# Shaping a nanobody against a Rap1a immunity protein domain

Our target was the Rap1a immunity protein domain-containing protein from Celeribacter ethanolicus.

Target sequence: MKYVMAAGLTVMCQIGVAQAEDLKTAYVNGCMAEGESPVVCDCAYGVAERTLDPDVIRIAIALSGGNVAAAQTLVVSAGYSGAEDPELIADVMGFARAVEAQCLP

Starting nanobody: QVQLQESGGGSVQAGGSLRLSCVASGSIFGLYRMDWYRQAPGKQRELVAGITTDGHTNYGDFVKGRFTISRDNAKNTVYLQMDSLKPEDTAVYYCAAKVGFSLSSRPSYWGHGTQVTVSS

Folding the sequences together gives this model.
């Protein structure tokens, strides 16, 4: 009985730990934590995947999680001049408009 | 992580003007939509004005051109210029910030509020 429980627990823990959070999972979790439905968040990720560089998606995830320091690091490492970089601002606004048109009633 | 501090509230006669300011700290201000909300005693909190990351503005219907929102990204500050004030504008005014990528209709961060009182 103790051997079976210990073996089963070990396998379950290793399997659970081996599954890393991917970009979609991180985005959808952050979106839902801000109060949106899973359906809207899945749709919004589809828009993000088609219209945004993965680095910009990571910036969005960091901001939705309240991690301002990570977001600032990602802005610089992605090659933007800063938070007021015209291309980054255009991505924010373009994404917001596309989600409004495609994902919101 | 983001802290918002309002200032500029006070008492004024009907027809007068006030300018509210809100300084944001600990943030990359340019990626945030900034809003002003207000709440009168016994009323629901309502949107007064908002300004997007790229400077597009919107206003609550009751504003009718009397208020102007603006932002100065170099100072991490958003302003609300309030002209032609009426007694019904008496409320606590709150600064709020929403991440520009966020889909939520609700702001992520709130200031502590500043009182505006308009006497007839």
């Amino acid at each position: 009985m103790k051997y079976v429980m210990a073996a089963g627990l070990t396998v379950m823990c290793q399997i659970g730990v081996a599954q890393a959070e991917d970009l979609k999972t991180a985005y959808v979790n952050g979106c839902m934590a801000e109060g949106e439905s899973p359906v809207v968040c899945d749709c919004a990720y589809g828009v993000a995947e088609r219209t945004l560089d993965p680095d910009v998606i990571r910036i969005a995830i960091a901001l939705s999680g309240g991690n301002v320091a990570a977001a600032q690091t990602l802005v610089v490492s992605a090659g933007y001049s800063g938070a007021e970089d015209p291309e980054l601002i255009a991505d924010v606004m373009g994404f917001a408009r596309a989600v409004e048109a495609q994902c919101l009633p | 992580q983001v802290q918002l501090q309002e200032s500029g509230g006070g008492s004024v006669q009907a027809g007068g003007s006030l300018r509210l300011s809100c300084v944001a700290s600990g943030s990359i201000f340019g990626l945030y939509r900034m809003d002003w909300y207000r709440q009168a005693p016994g009323k629901q909190r309502e949107l007064v004005a908002g300004i997007t990351t790229d400077g597009h503005t919107n206003y609550g219907d009751f504003v009718k051109g009397r208020f102007t929102i603006s932002r100065d990204n170099a100072k991490n500050t958003v302003y609300l210029q309030m002209d032609s004030l009426k007694p019904e504008d008496t409320a606590v005014y709150y600064c709020a910030a929403k991440v520009g990528f966020s889909l939520s209709s609700r702001p992520s961060y709130w200031g502590h509020g500043t009182q505006v009182t308009v006497s007839s």

Every structure and binding outcome here came from computation, and none was measured.

## 1. R106K

We began with R106K in CDR3, numbering residues sequentially along each chain, and it ranked about level with the starting design, our baseline. The arginine had only grazed target E34, and the lysine found no lasting partner. Trading one positive charge for another at the fringe seemed to matter little, and the baseline stood.

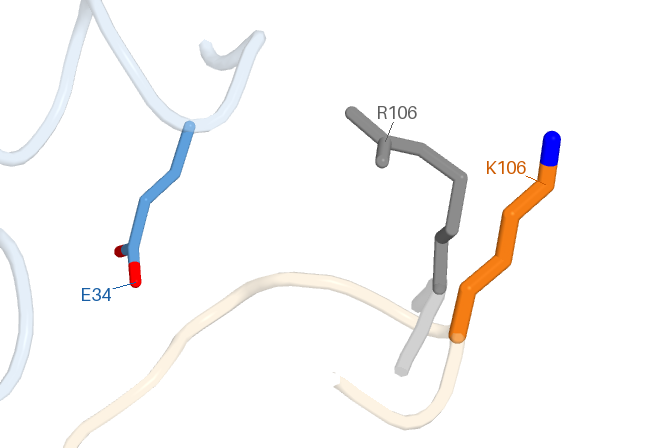
R106K beside target E34, with the old side chain in gray, the new one in orange and the target in blue. Each close-up shows one of several predicted models, with close polar atoms joined by dashes; the text counts only contacts that most of the models share.

## 2. L31I/G100D/S102G

The variant L31I/G100D/S102G was predicted to bind far more weakly. In the baseline, L31 of CDR1 lay against target L63, A83 and L88. In CDR3, G100 skimmed target V92 and A96, while S102 hydrogen-bonded to target E34.

The variant could not be placed reliably. We might suspect the reshaped hydrophobic side chain, the charge near a nonpolar surface or the missing hydroxyl, but this variant could not separate them.

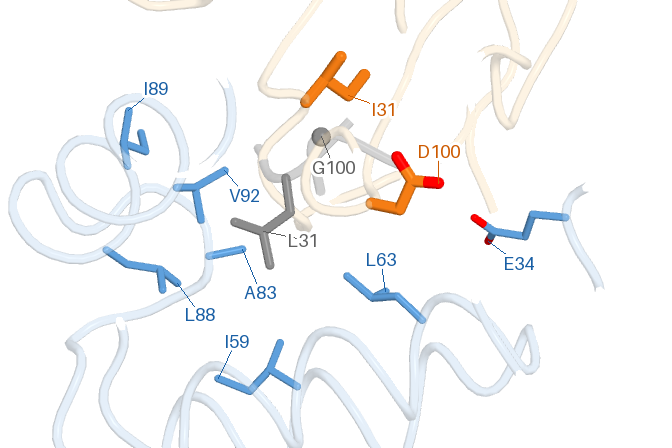
L31I and G100D, with target residues including E34, L63, L88 and V92.

## 3. D54Y/L103E/S105G

Next came D54Y/L103E/S105G, which ranked far lower. D54 in CDR2 had rested on target M93. In CDR3, L103 had met target C31, E36 and V99, and S105 had brushed that same E36. No dependable model of the complex emerged. A glutamate facing hydrophobic residues and another glutamate was a plausible culprit, though it was not tested alone.

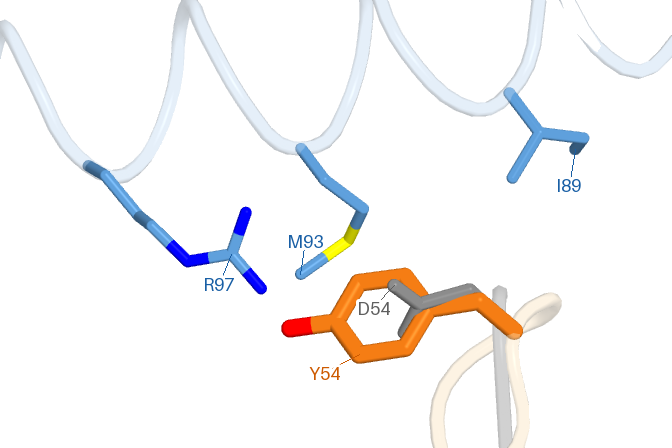
D54Y overlaid on the baseline pose, with target I89, M93 and R97.

## 4. S108T

S108T, in CDR3, left predicted binding essentially unchanged. The serine's faint contact with target E34 gave way to no consistent contact, and binder Q1 lost its hydrogen bond to the backbone of target G66. Neither loss appeared costly, and the starting design remained our baseline.

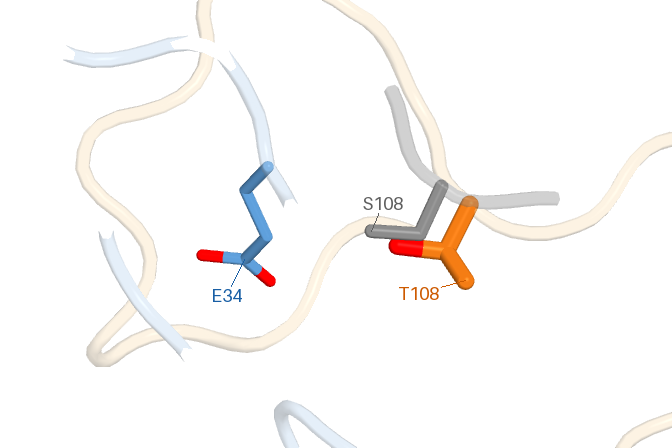
S108T next to target E34.

## 5. I28L

In CDR1, I28L was predicted to boost binding and became the baseline. The isoleucine had touched target L63, A71, Q72 and A83. Leucine gave up target L63, kept the others and reached target V75. Notice that these side chains are isomers: moving the branch farther from the backbone probably gave a better fit to this largely nonpolar patch.

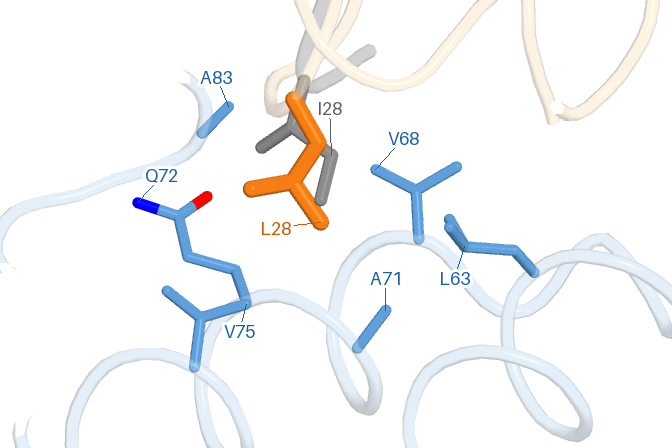
I28L among target L63, V68, A71, Q72, V75 and A83.

## 6. L31I

On the I28L baseline, L31I ranked far lower. Isoleucine still met target A83 and L88, but exchanged target L63 for V92. Those contacts hardly explained so large a drop, though branching beside the backbone may have suited this CDR1 site poorly. This mutation could also have been enough to sink variant 2.

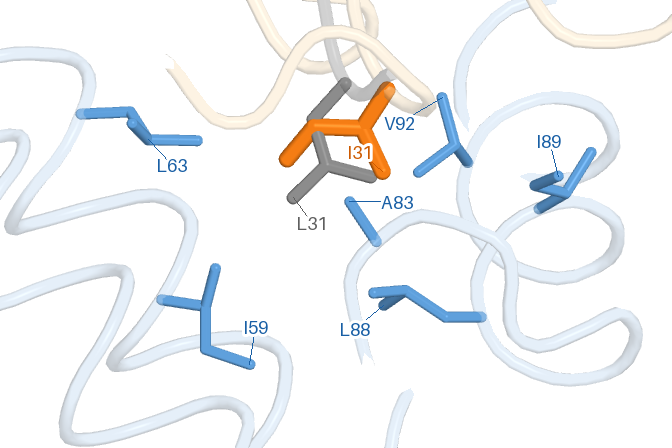
L31I among target I59, L63, A83, L88, I89 and V92.

## 7. L31F

At the same position, L31F was predicted to diminish binding sharply. Leucine had nestled against target L63, A83 and L88, whereas the phenylalanine variant had no trustworthy placement. The rigid ring may have been too bulky. Taken with the isoleucine result, this suggested that the site demanded a particular shape as well as hydrophobicity.

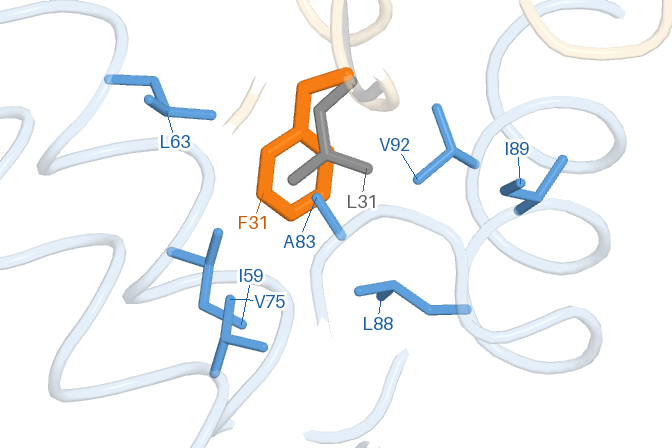
L31F with target residues including L63, V75, A83 and L88.

## 8. L28H

With L28H, the nanobody was predicted to bind much more weakly. The leucine had lain along target A71, Q72, V75 and A83, and the new model was too uncertain to read. A flat, polar imidazole was presumably a poor substitute for an aliphatic side chain there.

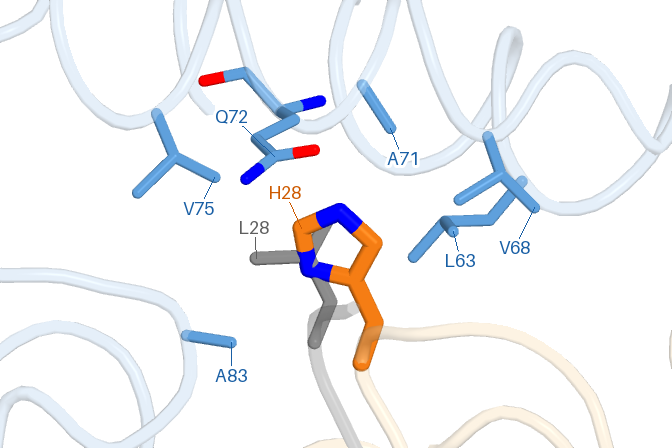
L28H with target residues including A71, Q72, V75 and A83.

## 9. V99S

The CDR3 mutation V99S ranked higher and joined I28L in the baseline. Serine kept the contact that valine had made with target L63, and binder Y32 now leaned on that leucine too. So the benefit may have been indirect, with a slimmer side chain preserving its own contact while letting CDR1 settle closer.

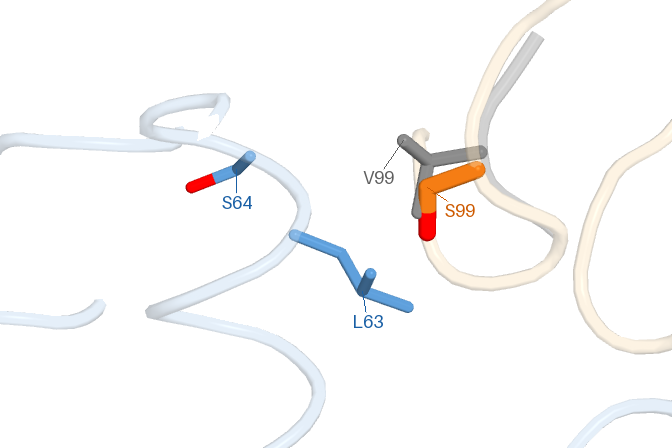
Binder V99S beside target L63 and S64.

## 10. S27Y/L31M/D54K

Together, S27Y/L31M/D54K were predicted to diminish binding greatly. Binder S27, in CDR1, had hydrogen-bonded to target Q72. Binder L31 had occupied its hydrophobic patch, and binder D54 had adjoined target M93. With no reliable structure, we could not tell whether the added bulk, the more flexible methionine or the reversed charge mattered most.

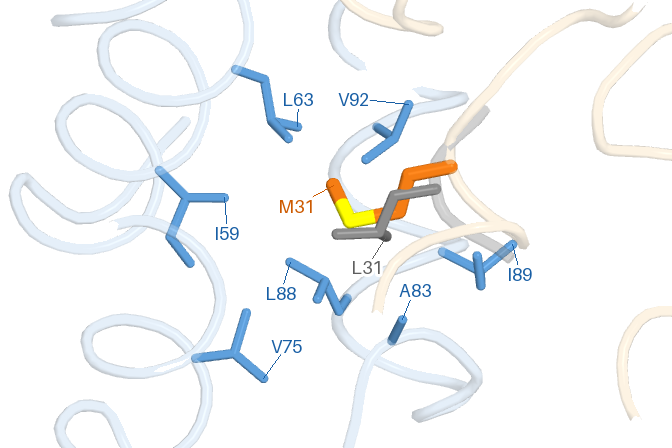
L31M with target residues including L63, A83, L88 and V92.

## 11. G30Y/F101N/S104M

The combination G30Y/F101N/S104M ranked much lower. Consider what F101 of CDR3 had been doing: its ring contacted target L52, V56, A60, L63, V92 and F95. Binder S104 had hydrogen-bonded to the backbone of target E34, and G30 in CDR1 had grazed target A83 and I89.

The variant yielded no convincing arrangement. A small, polar asparagine would be expected to fill that hydrophobic pocket badly, although the other mutations may have contributed.

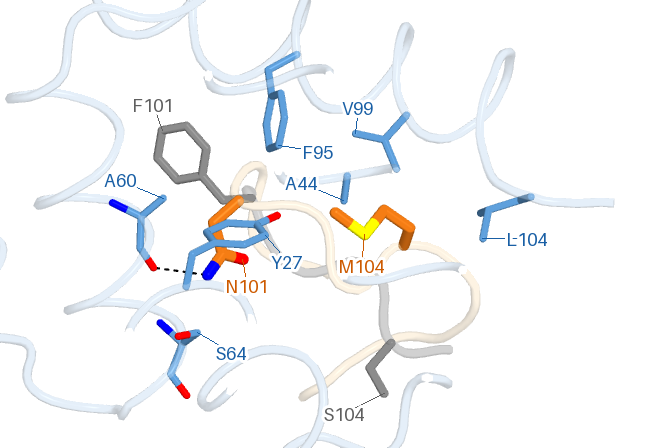
F101N and S104M, with target residues including A60, F95, V99 and L104.

## 12. L28Y/G30S/S104P

The variant L28Y/G30S/S104P was predicted to bind far more weakly. The tyrosine kept target Q72, V75 and A83 but lost A71. The new serine hydrogen-bonded to the backbone of target A83 and touched target E84. Proline lost the hydrogen bond to target E34, meeting target E100 and L104 instead.

Elsewhere, binder Y32 gained a hydrogen bond to the backbone of target L63, and binder L103 traded target F95 for V40 and L104. The new contacts apparently could not make up for a disturbed fit.

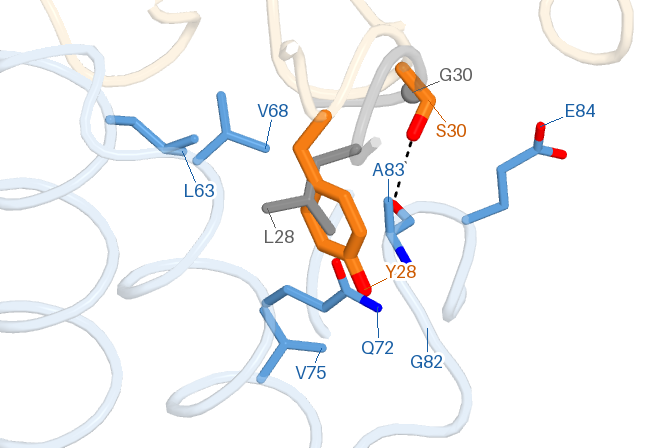
L28Y and G30S, with target residues including Q72, V75, A83 and E84.

## 13. L31K/D54N/R106A

We then had L31K/D54N/R106A, which ranked far below the baseline. Binder R106 had held no stable contact, and binder D54 had touched target M93. The likeliest problem was lysine's charge where leucine had met target L63, A83 and L88, but with simultaneous mutations and an uncertain model, that remained an inference.

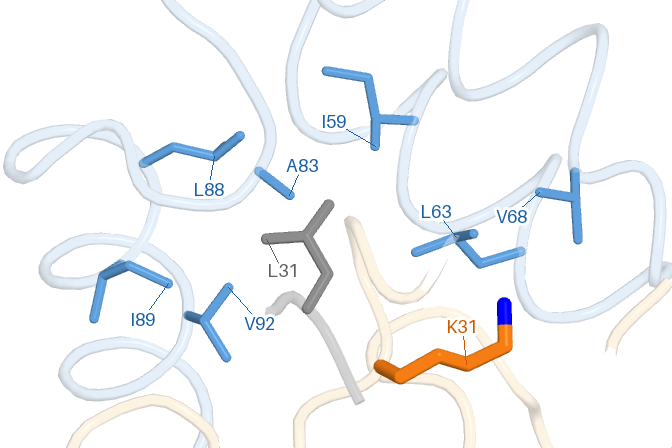
L31K overlaid on the baseline pose, with target residues including L63, A83 and L88.

## 14. T53G/S99G/F101L

T53G/S99G/F101L was predicted to diminish binding severely. In CDR2, threonine's contact with target V92 gave way to glancing ones with target I89 and M93. Binder G99 no longer held target L63. Binder L101 kept target A60, V92 and F95 and added I59, but lost L52, V56 and L63.

Binder L31 also slid from target L63 and A83 toward I89 and V92, and binder Y32 let go of target L63. Shrinking these side chains together seemed to dismantle the cluster around that leucine.

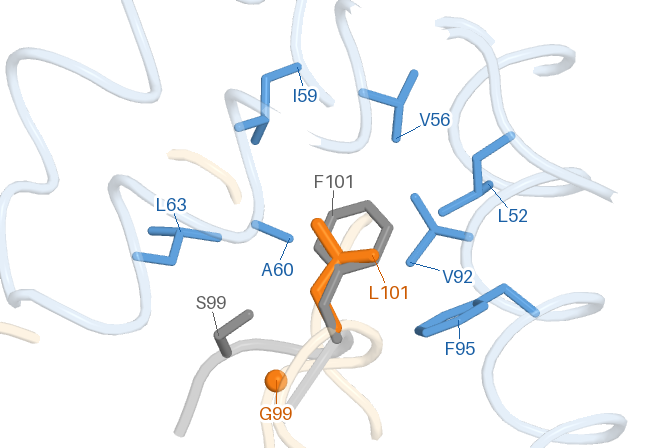
F101L and S99G, with target residues including L52, V56, L63 and F95.

## 15. T53P/L103V/R106K

The variant T53P/L103V/R106K was predicted to bind more tightly, and all three mutations entered the baseline. In CDR2, proline met target M93, whereas threonine had met target V92. In CDR3, valine retained target E36, F95 and V99 while giving up C31 and A44. The lysine had no regular partner, and binder L31 lost target L63.

Since R106K alone had been neutral earlier, a stiffer CDR2 or a neater fit for valine seemed the likelier cause. The contacts did not settle it.

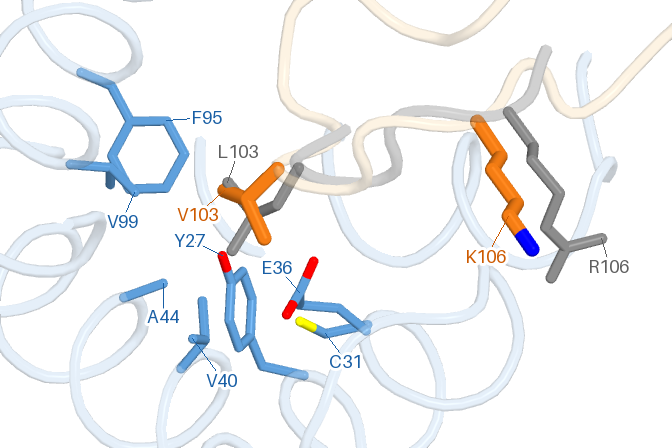
L103V and R106K, with target residues including C31, E36, F95 and V99.

## 16. S104T

S104T, in CDR3, ranked about the same, so serine stayed. Threonine lost the hydrogen bond to the backbone of target E34, but remained against that residue and also reached target E36. The added contact may have offset the lost bond.

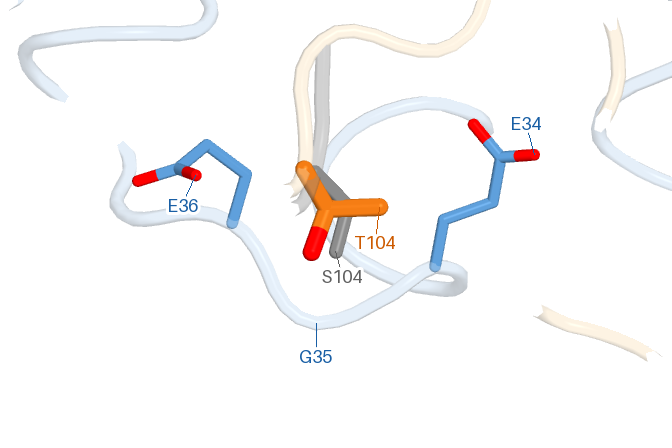
S104T beside target E34, G35 and E36.

## What the predictions favored

The best design carried I28L/T53P/V99S/L103V/R106K and ranked far higher than the start, with a confidently modelled interface.

Final nanobody: QVQLQESGGGSVQAGGSLRLSCVASGSLFGLYRMDWYRQAPGKQRELVAGITPDGHTNYGDFVKGRFTISRDNAKNTVYLQMDSLKPEDTAVYYCAAKSGFSVSSKPSYWGHGTQVTVSS

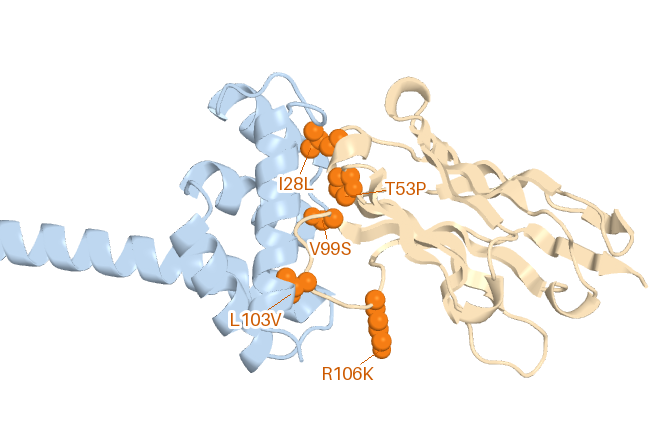
The final complex, with the target in pale blue, the binder in pale orange and the side chains changed from the start as orange spheres.

So what did this target want? The predictions favored well-fitted hydrophobic side chains on its helices. In the binder, that meant phenylalanine at 101, in the pocket around target V56, L63 and F95; leucine at 31, against target A83 and L88; and leucine at 28, reaching target V75.

Around that core, they favored serine at binder position 99, which shared target L63 with binder Y32. Binder P53 on target M93 and binder V103 on target F95 and V99 were favored as part of one combination. Binder serines 102, 104 and 108 supplied modelled hydrogen bonds to target E34, though threonine was tolerated at 104 and 108, and either arginine or lysine served at 106.

The clearest things to avoid in the binder were isoleucine or phenylalanine at 31 and histidine at 28, each predicted to be very costly alone. Charge at 31, 100 or 103, tyrosine at 28 and smaller residues at 101 were also disfavored, but were seen only alongside other mutations. On this surface, the predictions rewarded shape so specifically that even leucine and isoleucine were not interchangeable.